A nanobody against sporulation protein YqfC

The starting design was a nanobody (VHH) modelled against one face of the Clostridium sporulation protein YqfC, where all three CDRs and part of the framework met the target. Every structure and outcome here is an in silico prediction, and nothing was measured.

Target sequence: MDGKLNRTREAVADTLGIPLEVALDIPKIIIDGNYQIVIENHKGLIVFDENMVVVNSKVGSITLKGRDFKVLFIGGNTLTIGGILESVGYGSNEN

Starting nanobody: DVQLQASGGGSVQAGGSLRLSCVASQNVSRFTELGWYRQVPGSQRERVALIIEDYIQYAGSVEGRFTISRDNAKNSIYLQMNNLKPEDSAVYYCRARDRGSYWGQGTQVTVSS

Folding the sequences together gives this model.
């Protein structure tokens, strides 16, 4: 069985039944514990504070809430945030 | 070892201009965040301007009047402050971040009416 999951977006789209054009443009968030967050395919940084990070994406805004946020890497459409993550939300960041 | 040397503060009348400079001991392109903060005695230090790659953010009270910039060749960041108001009086600190956080020693800005 060649059942190893291919991590390219084309392979993910086929595996999950998602149209390729959607899979190529949707954001992917990778969270290590509560101390590192990688956001791939974001559409730009909207807000950056020590307690809140908001980025735009194909599926709406993504809001990180927490403490001591800092940018560990930014380049291309990838943003890596360090700090203490408390929550991640899509869309409105209304309380 | 990262050191930041801030300068350019002084006394000006309201409506005047000042340009703050901050020279880093390391290449400023290494840092992911560069910014200017200010502090009035008895208050917390507040962010005035932030630059992350192409993203620039200003405090609402200074937007349209202040401009942050950097010069990688001179390992420097700047804050051009125009149309200064008495409420802009504070000690201004530059900040650079990567995995750590580094502060300049501060430079006093005093705006008289």
């Amino acid at each position: 069985m060649d059942g190893k999951l291919n991590r390219t977006r084309e392979a993910v789209a086929d595996t999950l039944g998602i149209p390729l054009e959607v899979a190529l443009d949707i954001p992917k968030i990778i969270i290590d514990g509560n101390y590192q967050i990688v956001i791939e395919n974001h559409k730009g940084l909207i807000v950056f504070d020590e307690n809140m990070v908001v980025v735009n994406s194909k599926v709406g805004s993504i809001t990180l809430k927490g403490r001591d946020f800092k940018v560990l890497f930014i380049g291309g459409n990838t943003l890596t945030i360090g700090g203490i993550l408390e929550s991640v939300g899509y869309g409105s960041n209304e309380n | 070892d990262v050191q930041l040397q801030a300068s350019g503060g002084g006394s000006v009348q309201a409506g005047g201009s000042l340009r703050l400079s901050c020279v880093a001991s390391q290449n400023v392109s290494r840092f992911t965040e560069l910014g200017w903060y200010r502090q009035v005695p008895g208050s917390q230090r507040e962010r005035v301007a932030l630059i992350i790659e192409d993203y620039i953010q200003y405090a609402g009270s200074v937007e349209g009047r202040f401009t942050i910039s950097r010069d990688n060749a001179k390992n420097s960041i700047y804050l051009q402050m125009n149309n200064l108001k008495p409420e802009d009086s504070a000690v201004y600190y530059c900040r650079a971040r990567d995995r750590g956080s580094y502060w300049g020693q501060g430079t006093q800005v005093t705006v008289s009416s």

Numbering is sequential along each chain and follows no antibody scheme. The nanobody lay across two target strands, Ile46 to Asp49 and Lys70 to Gly75, and the adjoining loop residue Leu45. CDR1 hydrogen-bonded to the backbone of target Val71, while CDR2 covered a hydrophobic patch including Leu45, Ile46, Phe48 and Ile74. The nanobody's framework Arg47 hydrogen-bonded to the backbone of target Phe48 and formed a salt bridge with Asp49. CDR3 reached target Glu50, Lys70 and Leu72. Each trial mutated the parent sequence, meaning the best design up to that point.

Trial 1. Together, I52S in CDR2 and R97P in CDR3 lowered predicted affinity. The nanobody's Ile52 had packed on target Phe48, Val71 and Ile74, and its Arg97 on Lys70. The variant had no reliable pose, so its contacts were unknown. Serine would remove much of the nonpolar surface and proline could constrain the loop, but their effects could not be separated.

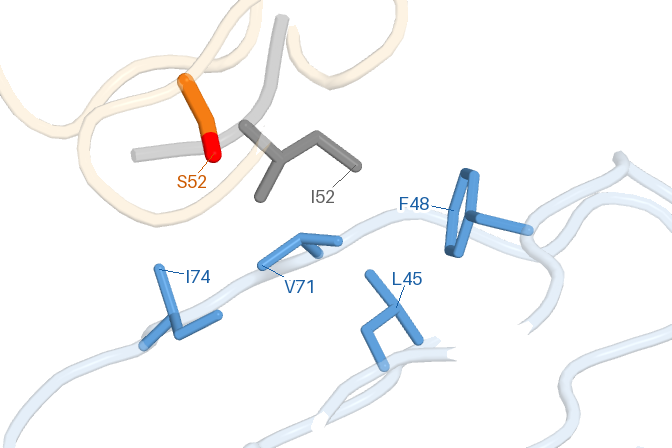
I52S overlaid on the parent pose, with the old side chain gray, the new one orange, and target Leu45, Phe48, Val71 and Ile74 blue. Here and below, any dashes link polar atoms that lie close in one sampled model; the text follows the consensus of the predictions, so the two can differ.

Trial 2. With R99E in CDR3, predicted affinity fell. Arg99 had packed on target Leu72 and hydrogen-bonded through its backbone to Lys70. Glutamate retains that backbone, so its shorter reach or reversed charge may have been responsible, though the model was too unsure of the complex to show which.

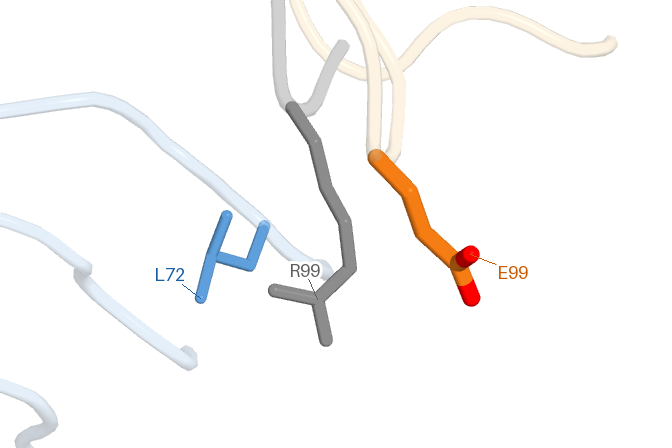
R99E beside target Leu72.

Trial 3. The CDR1 pair T32I and E33L was expected to reduce affinity. Both original residues had hydrogen-bonded to the backbone of target Val71, with Thr32 also packing on Val71 and Leu72, and Glu33 on Phe48 and Val71. No convincing arrangement emerged for the variant. Aliphatic side chains cannot form hydrogen bonds, which plausibly mattered along an exposed strand edge.

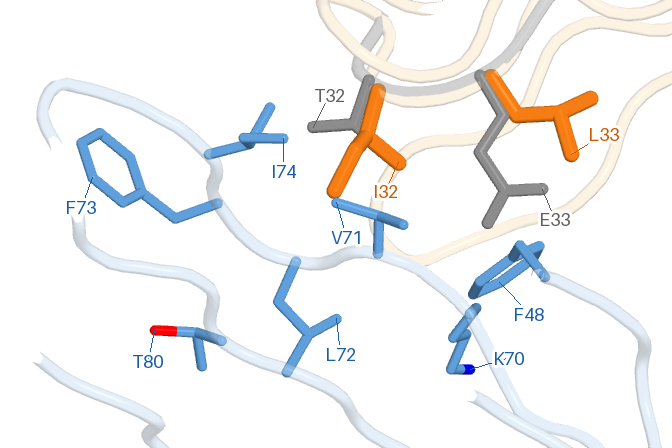
T32I and E33L on the parent pose, near target Phe48 and Lys70 to Ile74.

Trial 4. T32Y alone also brought predicted affinity down, and the nanobody's placement became uncertain. Tyrosine keeps a hydroxyl but carries it beyond a large ring, probably too far out to replace threonine's bond to the backbone of target Val71.

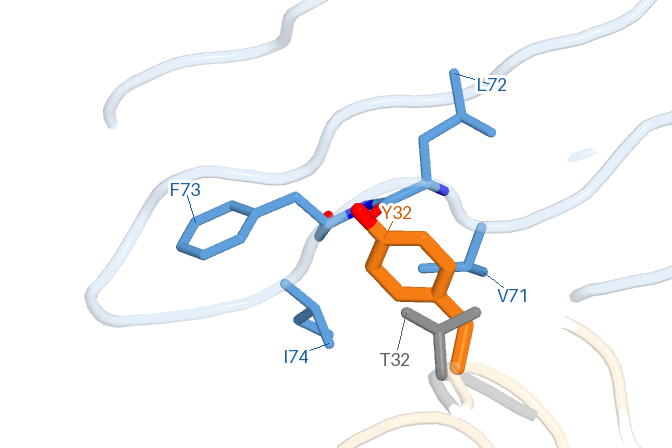
T32Y on the parent pose, alongside target Val71 to Ile74.

Trial 5. Predicted affinity dropped when T32D was combined with R99S. The parent residues had touched target Val71 and Leu72, and Lys70 and Leu72, respectively; what replaced those contacts was unresolved. Aspartate is compact but normally cannot donate a hydrogen bond to a backbone carbonyl, and serine offers little packing surface. Either could have contributed.

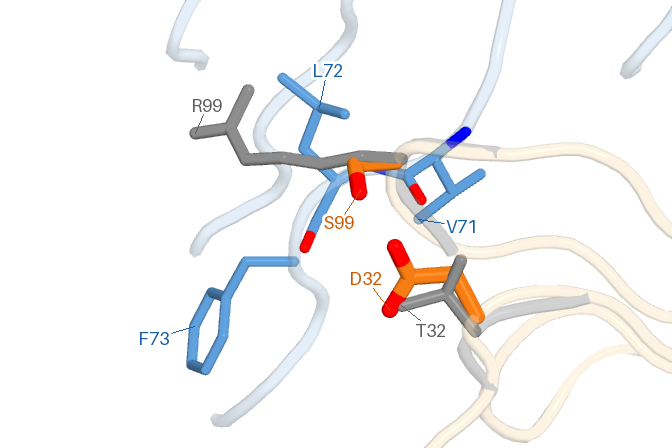
T32D and R99S on the parent pose, with target Val71, Leu72 and Phe73.

Trial 6. R95S, at the base of CDR3, weakened predicted binding. Arg95 had formed a salt bridge with target Glu50, which a short, neutral serine cannot make. That loss was a reasonable explanation, although the variant gave no dependable structure to inspect.

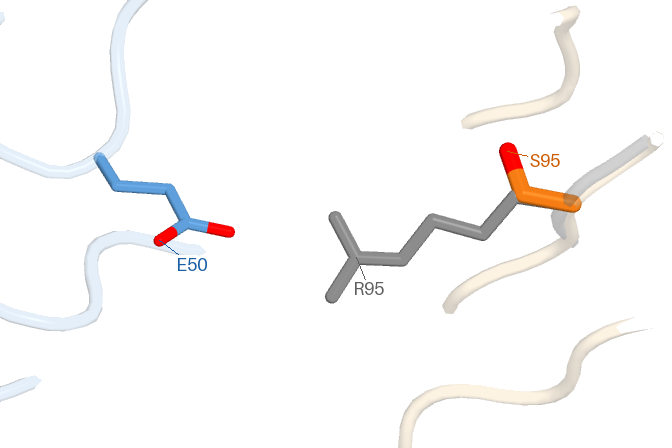
R95S on the parent pose, opposite target Glu50.

Trial 7. Y55F in CDR2 raised predicted affinity. Tyr55 had packed on target Leu45 and Ile46; phenylalanine kept both contacts and added Val47. Elsewhere the nanobody's Gln57 gained a hydrogen bond to target Asp49, while its Arg99 lost the backbone bond to Lys70. Removing the hydroxyl probably let the ring settle more fully against this nonpolar stretch. The Y55F variant became the parent sequence.

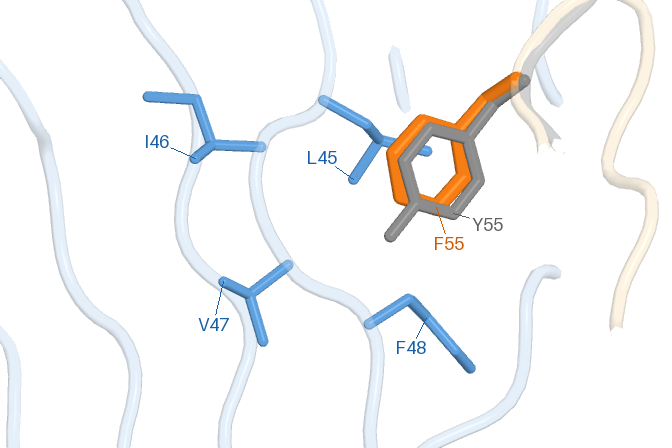
Y55F against target Leu45, Ile46, Val47 and Phe48.

Trial 8. On the new parent sequence, T32Y made predicted affinity fall sharply. Thr32 had still packed on target Val71 and hydrogen-bonded to its backbone, whereas the tyrosine variant could not be placed with confidence. The same result in two backgrounds suggested that the ring itself fitted poorly here.

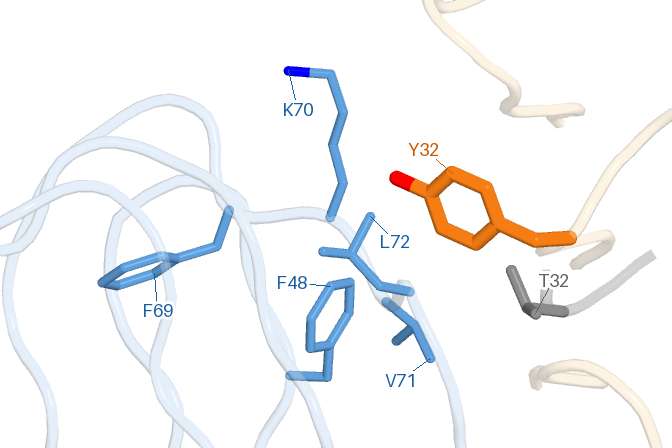
T32Y near target Phe48 and Phe69 to Leu72.

Trial 9. F55P with Q57K, both in CDR2, was expected to reduce affinity greatly. Phe55 had covered target Leu45 to Val47, while Gln57 had packed on Phe48 and hydrogen-bonded to its backbone and to Asp49. The variant's binding mode was undefined. Lysine might in principle pair with Asp49, but it lacks glutamine's ability both to donate and to accept hydrogen bonds, and proline removes the aromatic ring. Neither mutation was tested alone.

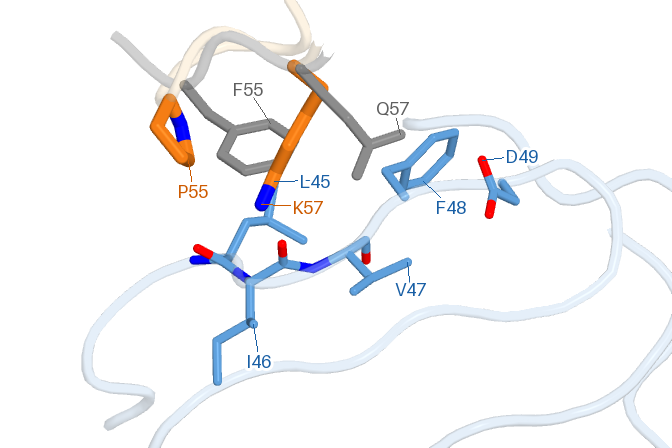
F55P and Q57K on the parent pose, along target Leu45 to Asp49.

Trial 10. A large fall in predicted affinity followed T32W with E33L. Both parent residues had packed on target Val71 and bonded to its backbone, and the model found no secure pose without them. Tryptophan's bulk and leucine's lack of a polar group were each plausible causes.

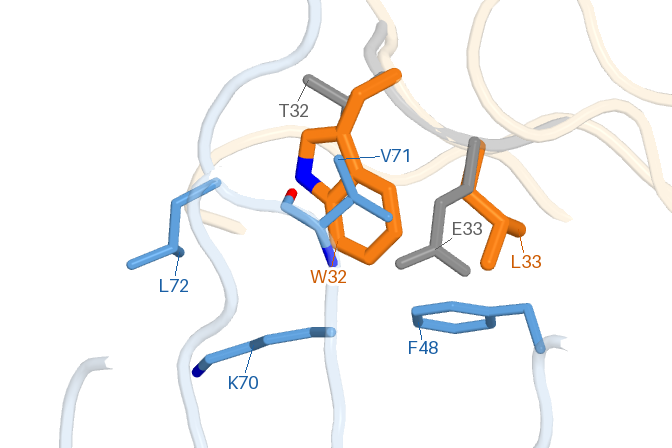
T32W and E33L on the parent pose, with target Phe48, Lys70, Val71 and Leu72.

Trial 11. L50M in CDR2 cut predicted affinity severely. Leu50 had rested on target Phe48. Methionine is similarly hydrophobic but longer, unbranched and more flexible, so shape may have mattered. The one known contact did not explain so large an effect, and the variant's own contacts were uncertain.

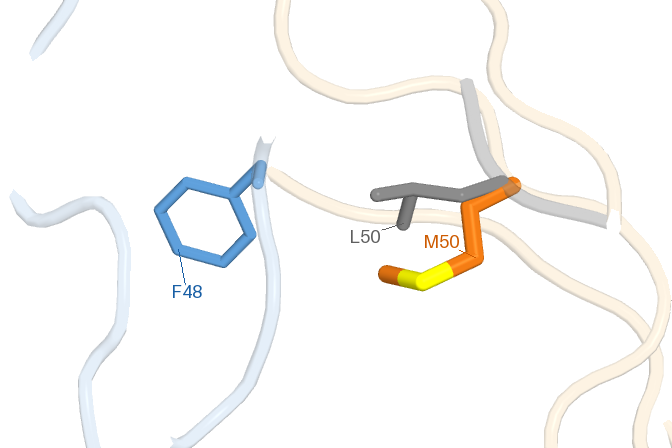
L50M on the parent pose, next to target Phe48.

Trial 12. Predicted affinity fell steeply with E33S, which left the complex poorly determined. Glu33 had packed on target Val71 and hydrogen-bonded to its backbone. Serine is polar but probably too short to do the same. Read with the two leucine-containing variants, this suggested that position 33 needed both reach and a hydrogen-bond acceptor.

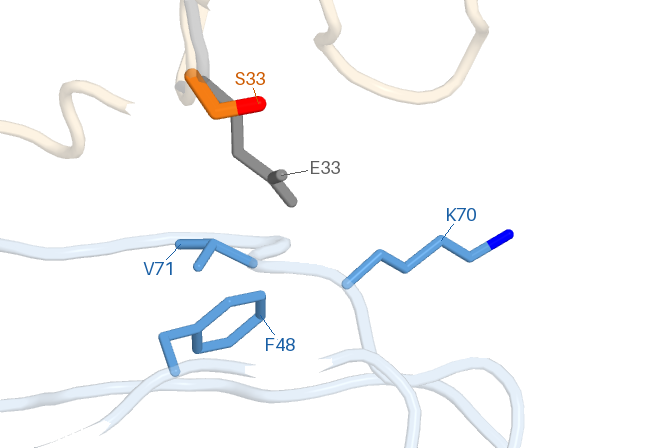
E33S on the parent pose, near target Phe48, Lys70 and Val71.

Trial 13. I52W was expected to reduce affinity markedly. In the parent sequence, Ile52 touched target Leu45, Phe48, Val71 and Ile74, bridging the two strands. Tryptophan yielded no trustworthy pose and may simply have been too large. With the earlier serine variant, albeit a double mutant, this pointed to a space suited to a medium-sized aliphatic side chain.

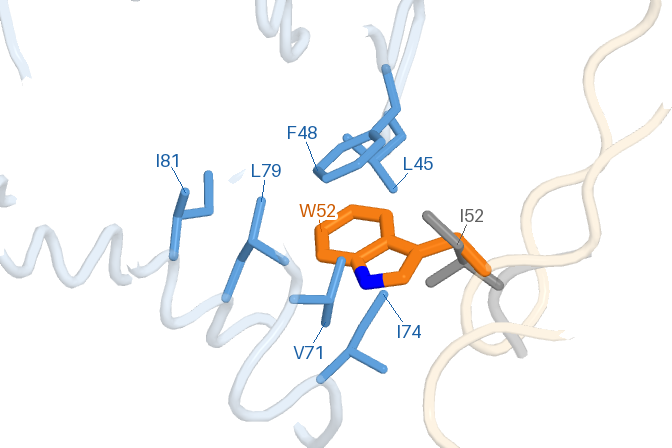
I52W on the parent pose, among target Leu45, Phe48, Val71, Ile74, Leu79 and Ile81.

Trial 14. R99K left predicted affinity essentially unchanged. By this stage Arg99 only grazed target Lys70, and lysine did the same. An exchange of long, basic residues at the margin of the interface apparently mattered little, and the parent sequence kept its arginine.

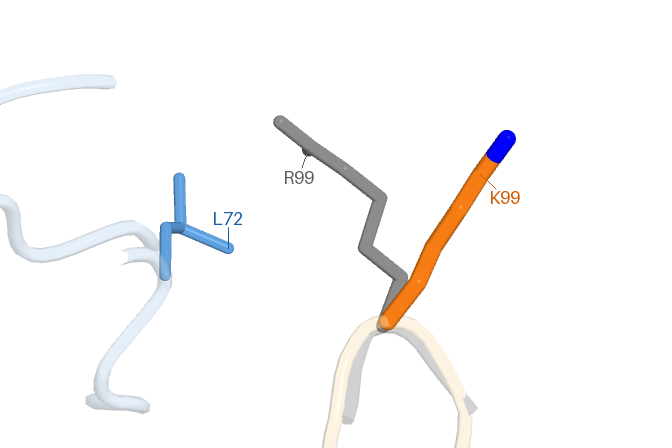
R99K near target Leu72.

Trial 15. With E53D in CDR2, predicted affinity dropped a long way. Glu53 had packed on target Ile74, and the aspartate variant had no well-defined position. Because the charge was preserved, length was the likelier issue: losing one methylene reduces the packing surface and might draw the carboxylate toward the nonpolar patch.

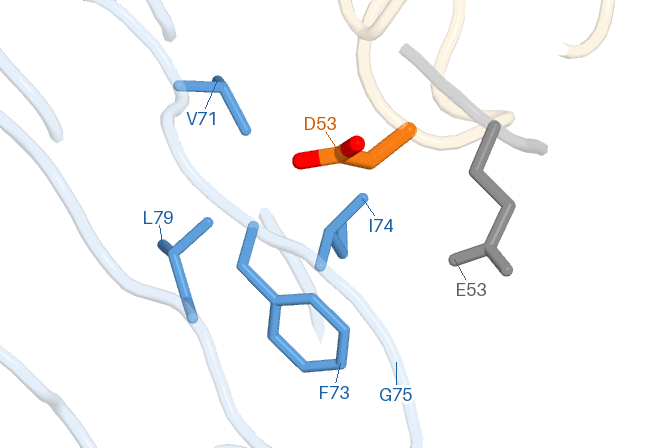
E53D on the parent pose, with target Val71, Phe73, Ile74, Gly75 and Leu79.

Trial 16. T32N was expected to enhance affinity. Like threonine, asparagine packed on target Val71 and hydrogen-bonded to its backbone, but it added a bond to the backbone of Leu72. A compact, neutral amide that both donates and accepts seemed to suit this strand edge, consistent with the poorer variants carrying aromatic, aliphatic or acidic residues here. T32N joined Y55F in the parent sequence.

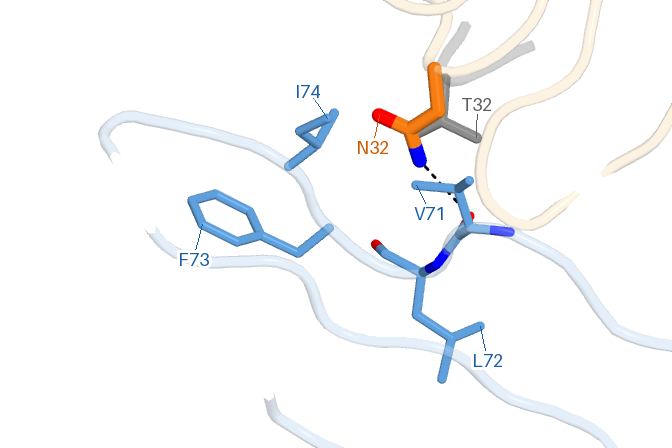
T32N alongside target Val71, Leu72, Phe73 and Ile74.

Trial 17. R97Y in CDR3 lowered predicted affinity substantially. Arg97 had lain against target Lys70, and with tyrosine the model could not settle on a complex. A rigid ring may have crowded the strand or disturbed the loop where a flexible side chain had been tolerated.

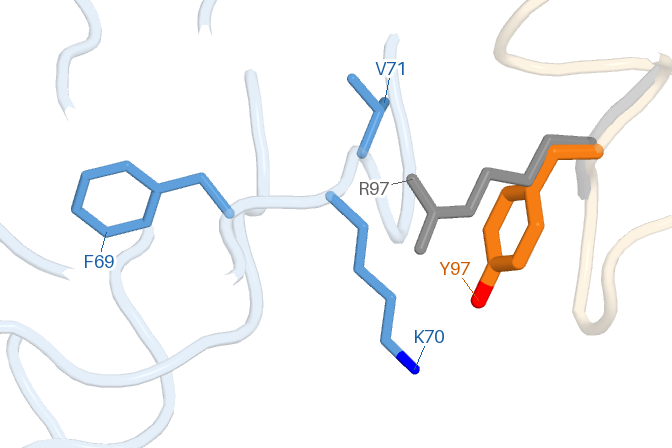
R97Y on the parent pose, beside target Phe69, Lys70 and Val71.

Trial 18. Predicted affinity rose with R97A and S101D together in CDR3. Ala97 only brushed target Lys70, where arginine had packed, and Asp101 touched it lightly, where serine had made no steady contact. The nanobody's Asp98 and Gly100 both gained backbone hydrogen bonds to Lys70. A smaller residue at 97 may have let the loop approach, as the tyrosine and proline variants perhaps could not, and a more negative loop may have suited the lysine. Neither mutation could be credited separately, and both were kept.

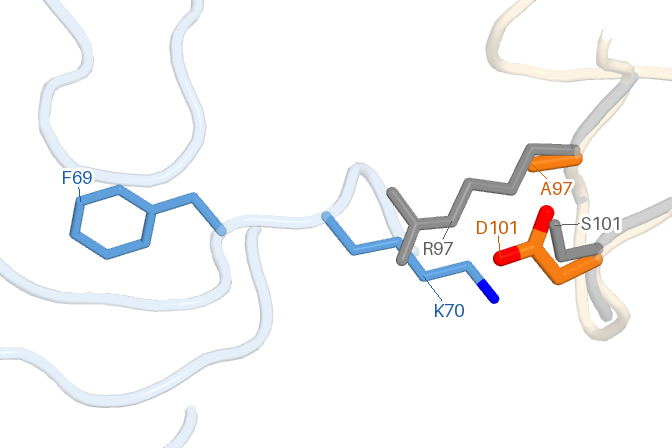
R97A and S101D near target Phe69 and Lys70.

The best design overall carried T32N, Y55F, R97A and S101D. Its predicted affinity was far higher than that of the starting nanobody, and its interface was modelled with confidence.

Final nanobody: DVQLQASGGGSVQAGGSLRLSCVASQNVSRFNELGWYRQVPGSQRERVALIIEDFIQYAGSVEGRFTISRDNAKNSIYLQMNNLKPEDSAVYYCRAADRGDYWGQGTQVTVSS

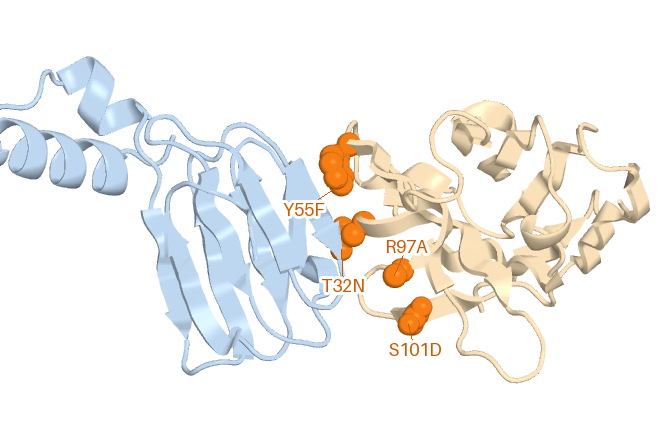
The final complex, with the target pale blue, the nanobody pale orange and the mutated side chains as orange spheres.

On this face of YqfC, the predictions favored close-fitting nonpolar contacts flanked by hydrogen bonds to the strand backbones. The hydrophobic patch was best served by nanobody Leu50 on target Phe48, Ile52 among Leu45, Phe48, Val71 and Ile74, and Phe55 along Leu45 to Val47, with Glu53 long enough to reach Ile74. The backbone of target Val71 and Leu72 called for polar partners, a compact amide at nanobody position 32 and a glutamate at 33. Nanobody Arg47 and Gln57 secured the other strand at Phe48 and Asp49, although Arg47 was never varied and Gln57 only in a pair.

Around target Lys70, the predictions favored a CDR3 that bonded through the backbone of Asp98 and Gly100, seen with a small residue at 97 and an acidic one at 101. They argued against aromatic rings at nanobody positions 32 and 97, tryptophan at 52, methionine at 50 and shorter side chains at 33 or 53. Replacing Arg95 with serine or Arg99 with glutamate was also unfavorable in the starting design, though neither arginine was among the main final contacts.